Interviewer: This site on a STAS/SEC14 domain-containing protein from Burkholderiales mixes nonpolar helical surface with charged side chains. How does a binder cover one while accommodating the other?

The target sequence: MPYELTWEPEGVMRRYHGDVTVHERRRSLEAICGDRRFDDLRYAITDYLAVGHYEASEDATMEIAALHVAPLVTNPRLVIAAVAVRDDVVAHIRQLMALGWLRAPYRLFDRLDEARAWVSDPLR

The starting binder, with 65 residues: SIFYRKIVRYAIRLRDDIVNDDDGDDDVSRVYREKKIKLLEVLLKVIERYEKEDDDDDDDDDDEQ

The predicted pose of the binder on its target:
Amino acid sequence: MPYELTWEPEGVMRRYHGDVTVHERRRSLEAICGDRRFDDLRYAITDYLAVGHYEASEDATMEIAALHVAPLVTNPRLVIAAVAVRDDVVAHIRQLMALGWLRAPYRLFDRLDEARAWVSDPLR
Amino acid sequence: SIFYRKIVRYAIRLRDDIVNDDDGDDDVSRVYREKKIKLLEVLLKVIERYEKEDDDDDDDDDDEQ
């Protein structure tokens, strides 16, 4: 599997690695949002730094964004952090954000420690 | 599934929102309504995909909608 999920007391960490298809992106999101723990989470962090091939398209980006919307209604306190530096990955994350469908705070960081500081910040 | 049911429930709510939306007809309101309509279109395609995947082995006469 090109993703690993680590459930934490207040959040979930998803780490992508290797070749990531749109199918695996859908499956990982289903695994997070369909878990009993999801509605109590305060944050979700996705680490993209180890990704090899990352399959993306305009249609896939719209679908992935749409899949977030219903879970965020049932957990309105969730904040979302993405950790990515590679231009192709960053471009797709920004396209997802630009759709304007997600009501949760959603931010992009170069480093995991920055993302962790942000999700823990009570003033954000 | 929990995830699928959340998606269906939200799509119904969004459709009702679009039908009952009485915002003005200025450019900002029109863009916001168009974004809702696009989101609903994408969600209906997602629902259709899930119904096909659930209906994979036994019989294909289950309806998606």

Designer: It lays two helices against the site. All structures and binding changes here are computed predictions, unconfirmed by measurement.

Interviewer: The first step is K38H, in the binder's second helix, where Lys38 rests against target Met62 and Trp101. Is it enhancing, neutral or detrimental?

Designer: Detrimental, by prediction. Histidine keeps Trp101 but loses Met62, as does binder Val42. Lysine's long hydrocarbon stem probably spans this patch better.

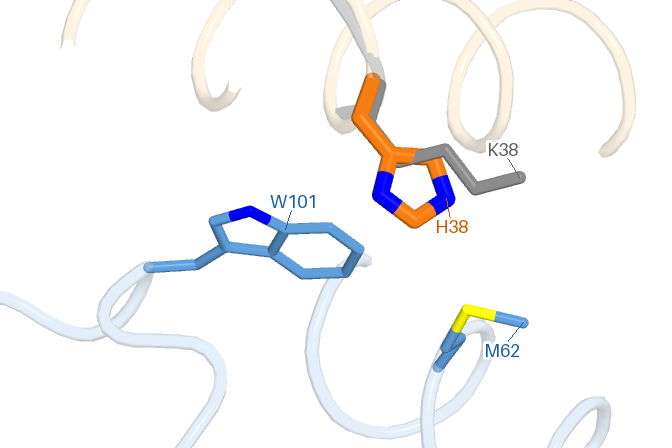
K38H beside target Met62 and Trp101, with the old side chain gray, the new one orange and target residues blue. Here and below, any dashes link polar atoms that lie close in one sampled model; a bond that most other predictions lack is treated as absent in the text.

Interviewer: Next come F3L, K6D, K35Y and R49D. Phe3 contacts target Glu30, Cys33, Leu67 and Pro71, while Lys6 pairs with target Asp39 and hydrogen-bonds to Thr74. Lys35 grazes target Leu99 and Trp101; Arg49 pairs with target Glu63, near Arg26. Would you expect destabilisation?

Designer: No, stability likely stays the same. Leu3 touches target Leu29, Glu30 and Pro71, and Tyr35 remains peripheral. Both salt bridges go, leaving Asp49 near like-charged Glu63, but binder Tyr50 and Glu53 engage target Arg26. Gains may offset losses. We keep the starting design.

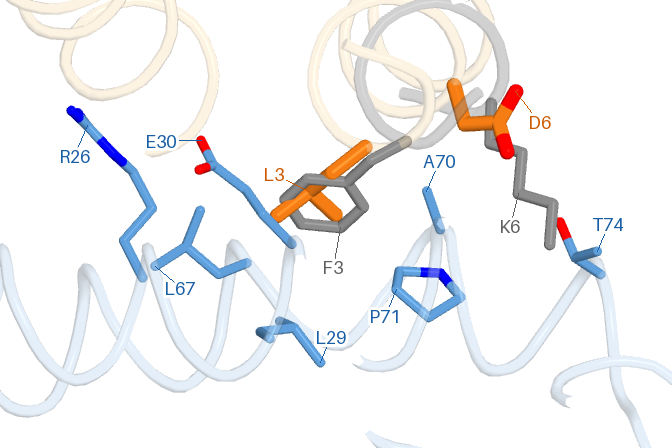
F3L and K6D with target Arg26, Leu29, Glu30, Leu67, Ala70, Pro71 and Thr74.

Interviewer: Leu43, in the second helix, sits on target Ala66. What does L43F do to complex formation?

Designer: It is predicted to be strongly disfavoured. The ring adds target Val69, but binder Lys38 loses target Trp101. Extra bulk may disturb the helix's seating.

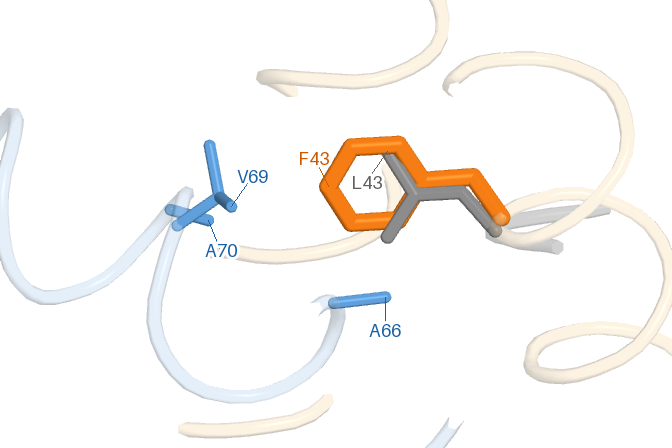
L43F with target Ala66, Val69 and Ala70.

Interviewer: Arg13, in the first helix, only brushes target Val73. Does R13F make a weaker binder?

Designer: No, predicted binding is essentially unchanged. The ring finds no lasting contact, and there is probably little to lose here.

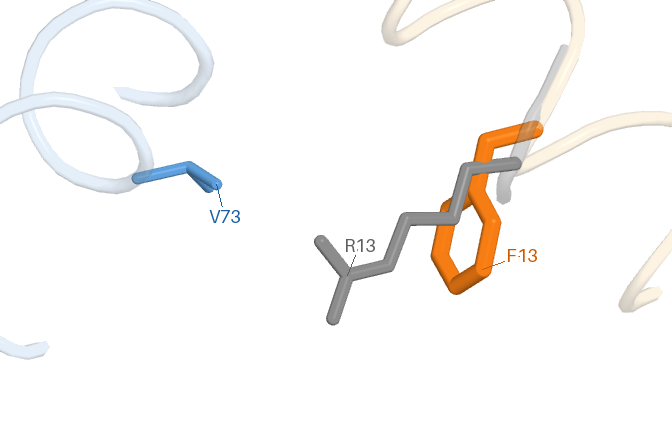
R13F near target Val73.

Interviewer: How would you classify L43W, again replacing the leucine over target Ala66?

Designer: Strongly detrimental in the prediction. Tryptophan hydrogen-bonds to Ala66's backbone and reaches target Val69 and Ala70, while binder Lys35 and Val42 also gain contacts. Those gains don't explain the decline. Since both aromatic replacements fare badly, I infer that space is limited.

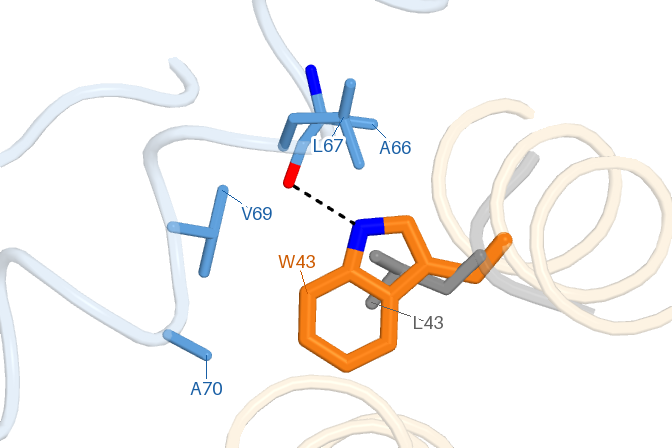
L43W with target Ala66, Leu67, Val69 and Ala70.

Interviewer: Now I2Y, F3H, Y10L and L43N. Ile2 touches target Gly34, Phe3 the patch around Cys33, Tyr10 the target's Val69, Ala70 and Val73, and Leu43 its Ala66. Is the complex destabilised?

Designer: Yes, likely severely. No reliable binding arrangement emerges. Nonpolar packing may suffer on both helices, but no single replacement can be blamed.

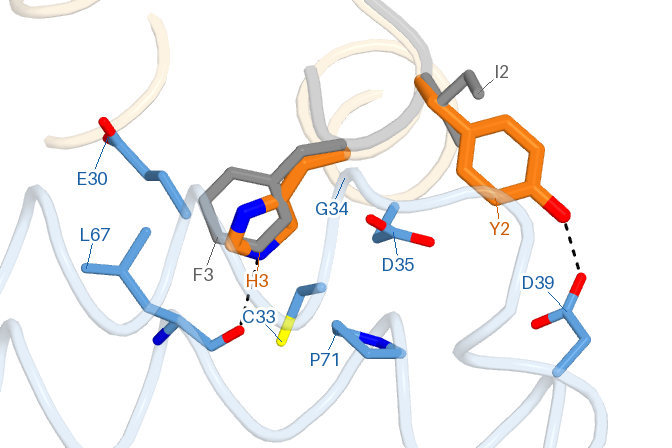
F3H and I2Y with target Glu30, Cys33, Gly34, Asp35, Asp39, Leu67 and Pro71.

Interviewer: Take I2M, Y10R, R13L and L43N, whose original residues meet target Gly34, the Val69 patch, the edge of Val73 and Ala66, respectively. Your prediction?

Designer: Complex formation is heavily disfavoured, and the binder's placement is uncertain. Putting charged and polar groups over nonpolar surface could be costly. L43N appears in both these sets, but never alone.

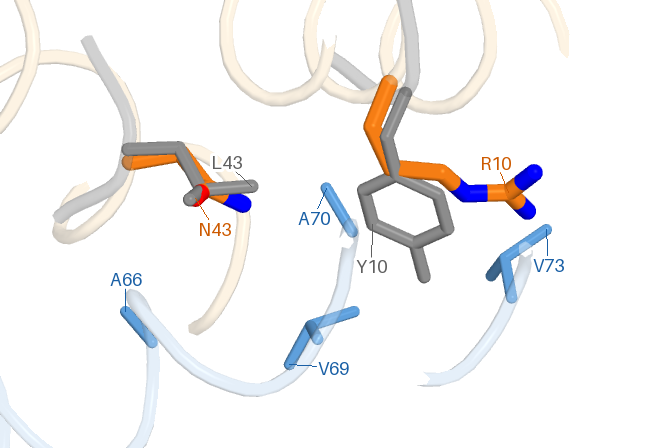
Y10R and L43N with target Ala66, Val69, Ala70 and Val73.

Interviewer: Ile7, in the first helix, makes glancing contact with target Leu67 and Ala70. Does I7Q weaken binding?

Designer: No, modelled binding holds about level. Glutamine lies against Leu67 and hydrogen-bonds to its backbone, perhaps just repaying the cost of shedding water.

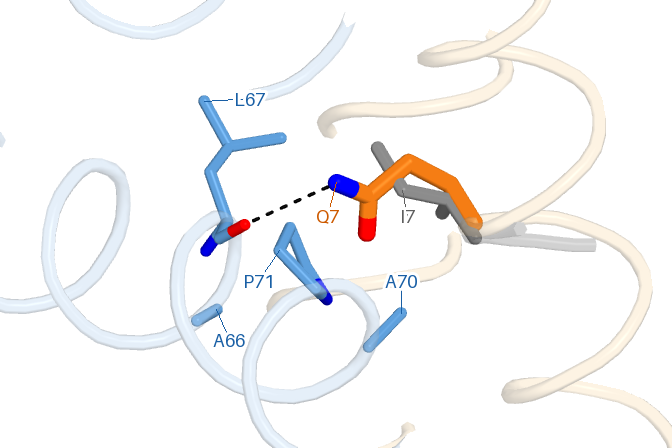
I7Q with target Ala66, Leu67, Ala70 and Pro71.

Interviewer: Tyr10, also in the first helix, covers target Val69, Ala70 and Val73. Is Y10M enhancing, neutral or detrimental?

Designer: Predicted to be sharply detrimental. Methionine retains Val69 and Ala70 but misses Val73. A broad, rigid ring apparently covers this surface better than a flexible chain.

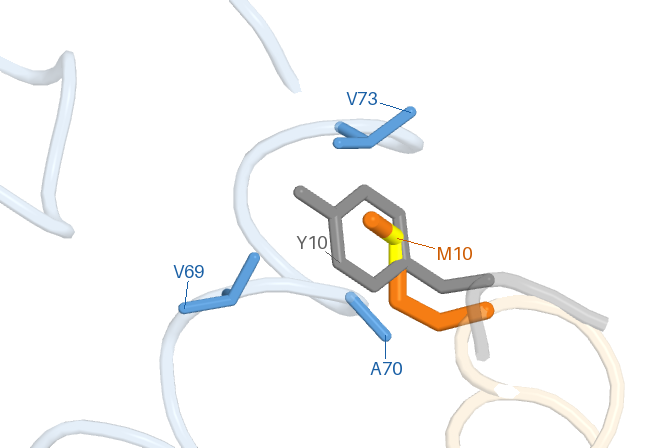
Y10M with target Val69, Ala70 and Val73.

Interviewer: Lys6 has its salt bridge to target Asp39 and hydrogen bond to Thr74. Would K6N destabilise the complex?

Designer: No, stability is likely similar. Asparagine loses both and only skims target Ala70 and Thr74. Water may compete so well for these groups that the bonds add little.

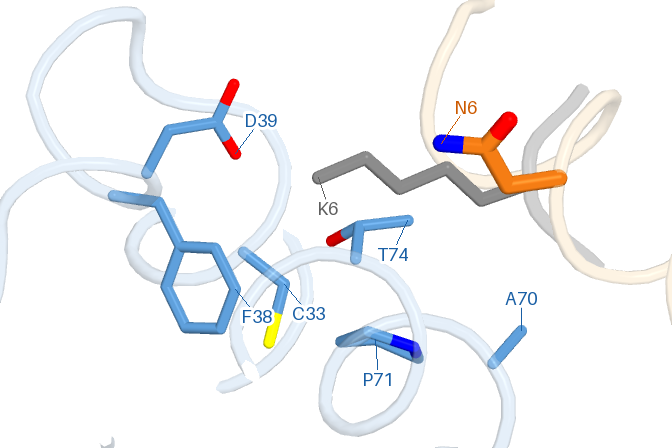
K6N with target Cys33, Phe38, Asp39, Ala70, Pro71 and Thr74.

Interviewer: Predict F3L alone, replacing the first-helix ring that contacts target Glu30, Cys33, Leu67 and Pro71.

Designer: Complex formation is predicted to be favoured, and this becomes the current lead. Leucine keeps all but Leu67, while binder Val46 loses target Glu63. Those losses don't explain the gain; an aliphatic side chain may simply fit more comfortably.

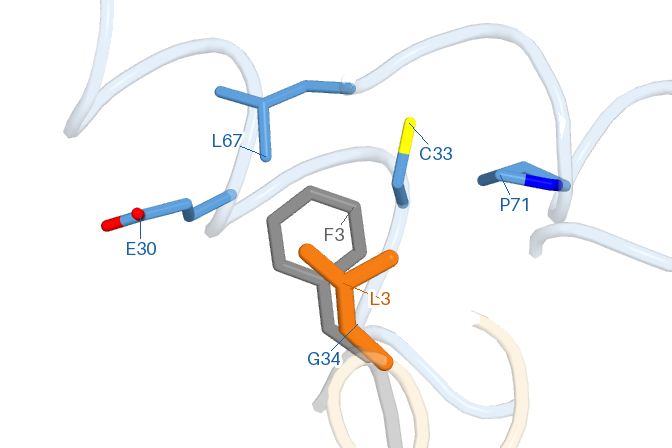
F3L with target Glu30, Cys33, Gly34, Leu67 and Pro71.

Interviewer: Asp57 lies in a binder loop, without steady target contact. Is binding weaker with D57A?

Designer: No, it is computed to match the current lead. Alanine also stays clear, so this charge seems unimportant to the interface.

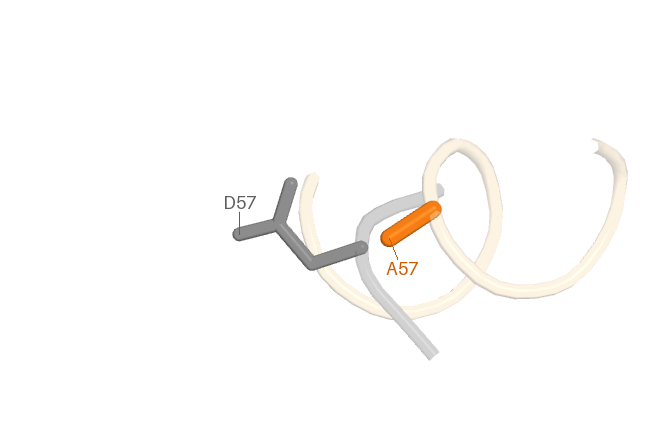
D57A, with no target residue close enough to draw.

Interviewer: And how do you classify D54I? Asp54, in the second helix, also lacks a lasting target partner.

Designer: Neutral, as predicted against the current lead. Isoleucine finds no partner either, so it presumably buries no target surface.

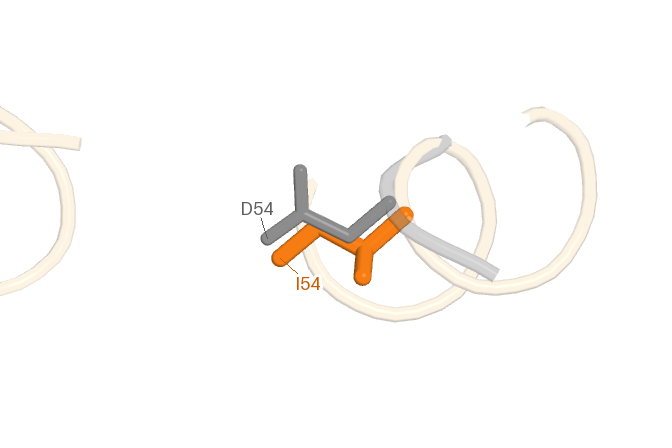
D54I, with no target residue within drawing range.

Interviewer: Consider L3V, K6G, L39F and Y50F. Leu3 contacts target Glu30, Cys33 and Pro71, and Lys6 the target's Asp39 and Thr74. Leu39 meets target Ala66, Val69 and Trp101; Tyr50 hydrogen-bonds to target Glu30. Would you expect destabilisation?

Designer: Yes, the complex is likely much less stable, with no dependable placement. Valine shortens reach, glycine can loosen a helix, and the phenylalanines add bulk or remove a hydroxyl. Any could contribute.

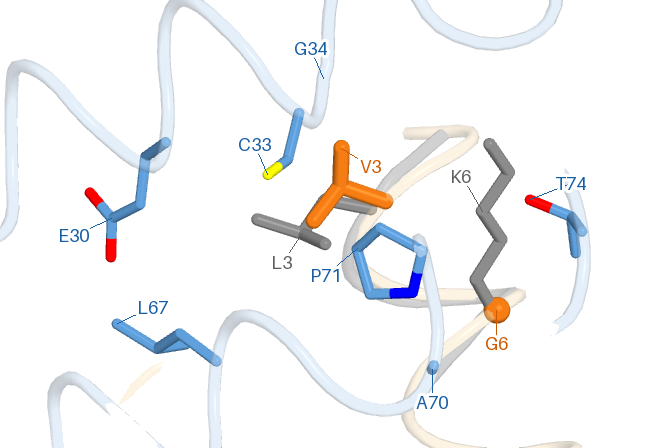
K6G and L3V, laid onto the earlier design's pose, with target Glu30, Cys33, Gly34, Leu67, Ala70, Pro71 and Thr74.

Interviewer: What about I12R, L39V, V46I and D55I? Ile12 and Asp55 have no steady target contact. Leu39 touches target Ala66, Val69 and Trp101, and Val46 touches target Leu67.

Designer: Complex formation is predicted to be favoured, so all four enter the current lead. Val39 keeps only Trp101, while Ile46 adds target Glu63. Binder Lys35 and Val42 now rest on Trp101, and Lys35 hydrogen-bonds to target Gly100's backbone. Arg12 and Ile55 stay clear. The second helix may settle better against that target loop, though no replacement can be credited alone.

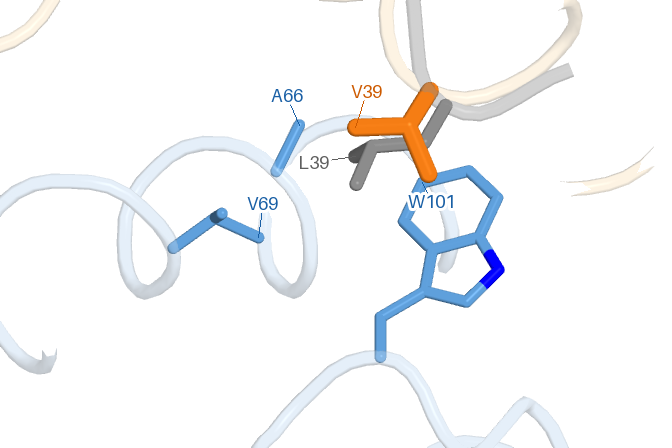
L39V with target Ala66, Val69 and Trp101.

Interviewer: Now L3A, K6R, K35L and R49H. Leu3 covers the target's Cys33 patch, Lys6 engages its Asp39 and Thr74, and Lys35 its Gly100 and Trp101. Arg49 pairs with target Glu30 and Glu63, beside Arg26. Is this a weaker binder?

Designer: Yes, far weaker by prediction, and its position is unresolved. Reduced packing and lost polar bonds are plausible causes, but can't be separated.

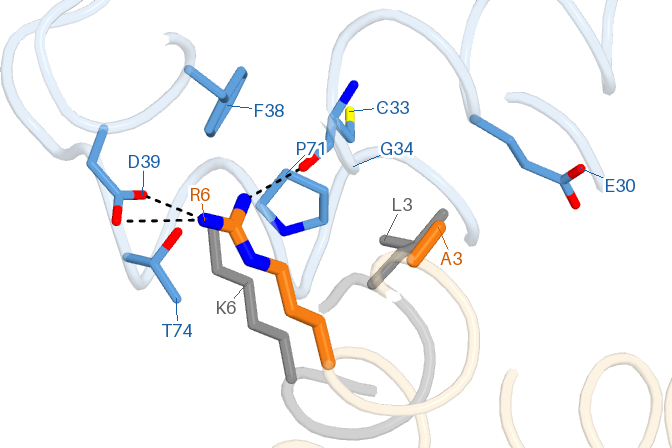
K6R and L3A with target Glu30, Cys33, Gly34, Phe38, Asp39, Pro71 and Thr74.

Interviewer: Arg13 still just grazes target Val73. How would you classify R13K?

Designer: Predicted neutral. Lysine makes no persistent contact, much like phenylalanine earlier, suggesting a tolerant position at the rim.

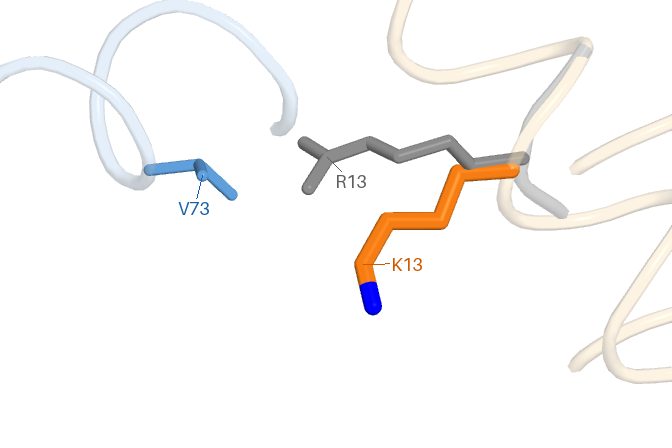
R13K near target Val73.

Interviewer: Leu3 nestles against target Glu30, Cys33 and Pro71. Would L3K destabilise the complex?

Designer: Yes, likely by a wide margin. Lysine gives up those contacts and merely brushes target Gly34, while binder Ile2 loses target Arg36. Despite nearby Glu30, this spot seems to need nonpolar packing.

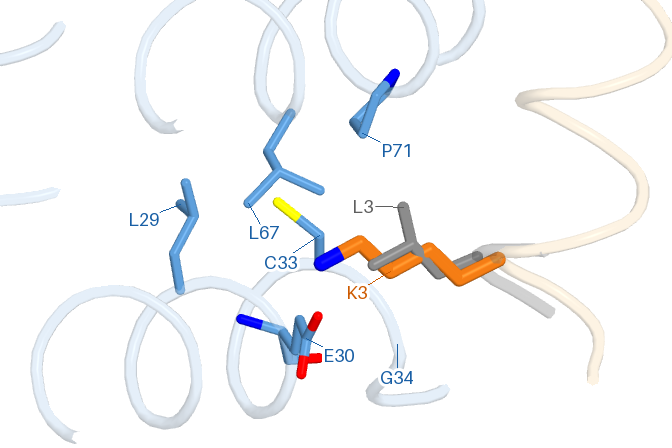
L3K with target Leu29, Glu30, Cys33, Gly34, Leu67 and Pro71.

Interviewer: And your prediction for L3M, replacing that same leucine?

Designer: Complex formation should be about unaffected, so leucine stays. Methionine keeps its contacts and adds target Leu67, and binder Ile2 gains target Gly34. Phenylalanine also reached Leu67, so that contact appears to offer little here.

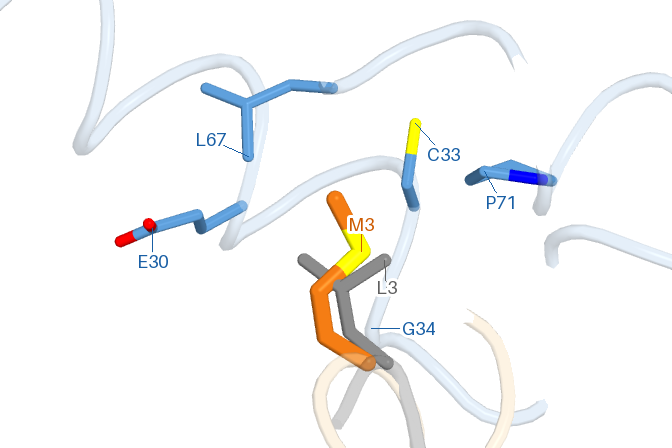
L3M with target Glu30, Cys33, Gly34, Leu67 and Pro71.

Interviewer: Which design comes out best overall?

Designer: The one carrying F3L, I12R, L39V, V46I and D55I. It is predicted to bind far better than the start, with a confidently modelled interface.

Its sequence: SILYRKIVRYARRLRDDIVNDDDGDDDVSRVYREKKIKVLEVLLKIIERYEKEDIDDDDDDDDEQ

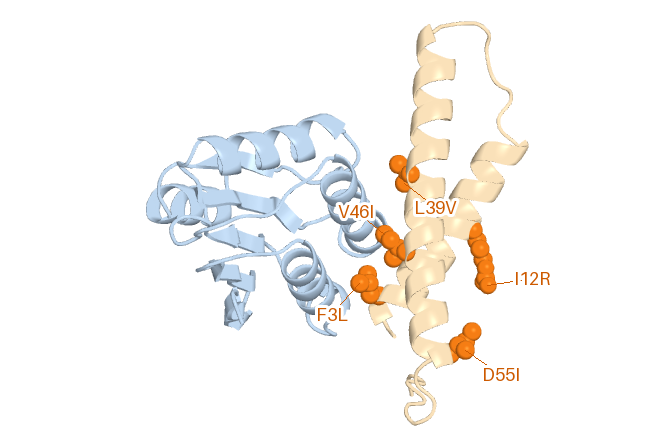
The final complex, with the target pale blue, the binder pale orange and side chains differing from the start as orange spheres.

Interviewer: So what does this target want from a binder?

Designer: The predictions favour well-fitted nonpolar packing from both helices. Binder position 3 suits leucine or methionine against target Cys33 and Pro71. Position 10 suits tyrosine over target Val69, Ala70 and Val73, position 43 leucine over Ala66, and position 38 lysine across Met62 and Trp101.

Val39 and Ile46 are favoured as part of a set, with binder Lys35, Val39 and Val42 gathered around target Trp101. Binder Arg49 and Tyr50 supply polar partners for target Glu30, though neither is tested alone. Positions 6, 7, 13, 54 and 57 tolerate their single replacements without benefit.

The predictions argue against lysine at 3, methionine at 10, histidine at 38 and aromatic bulk at 43, even when that bulk adds contacts.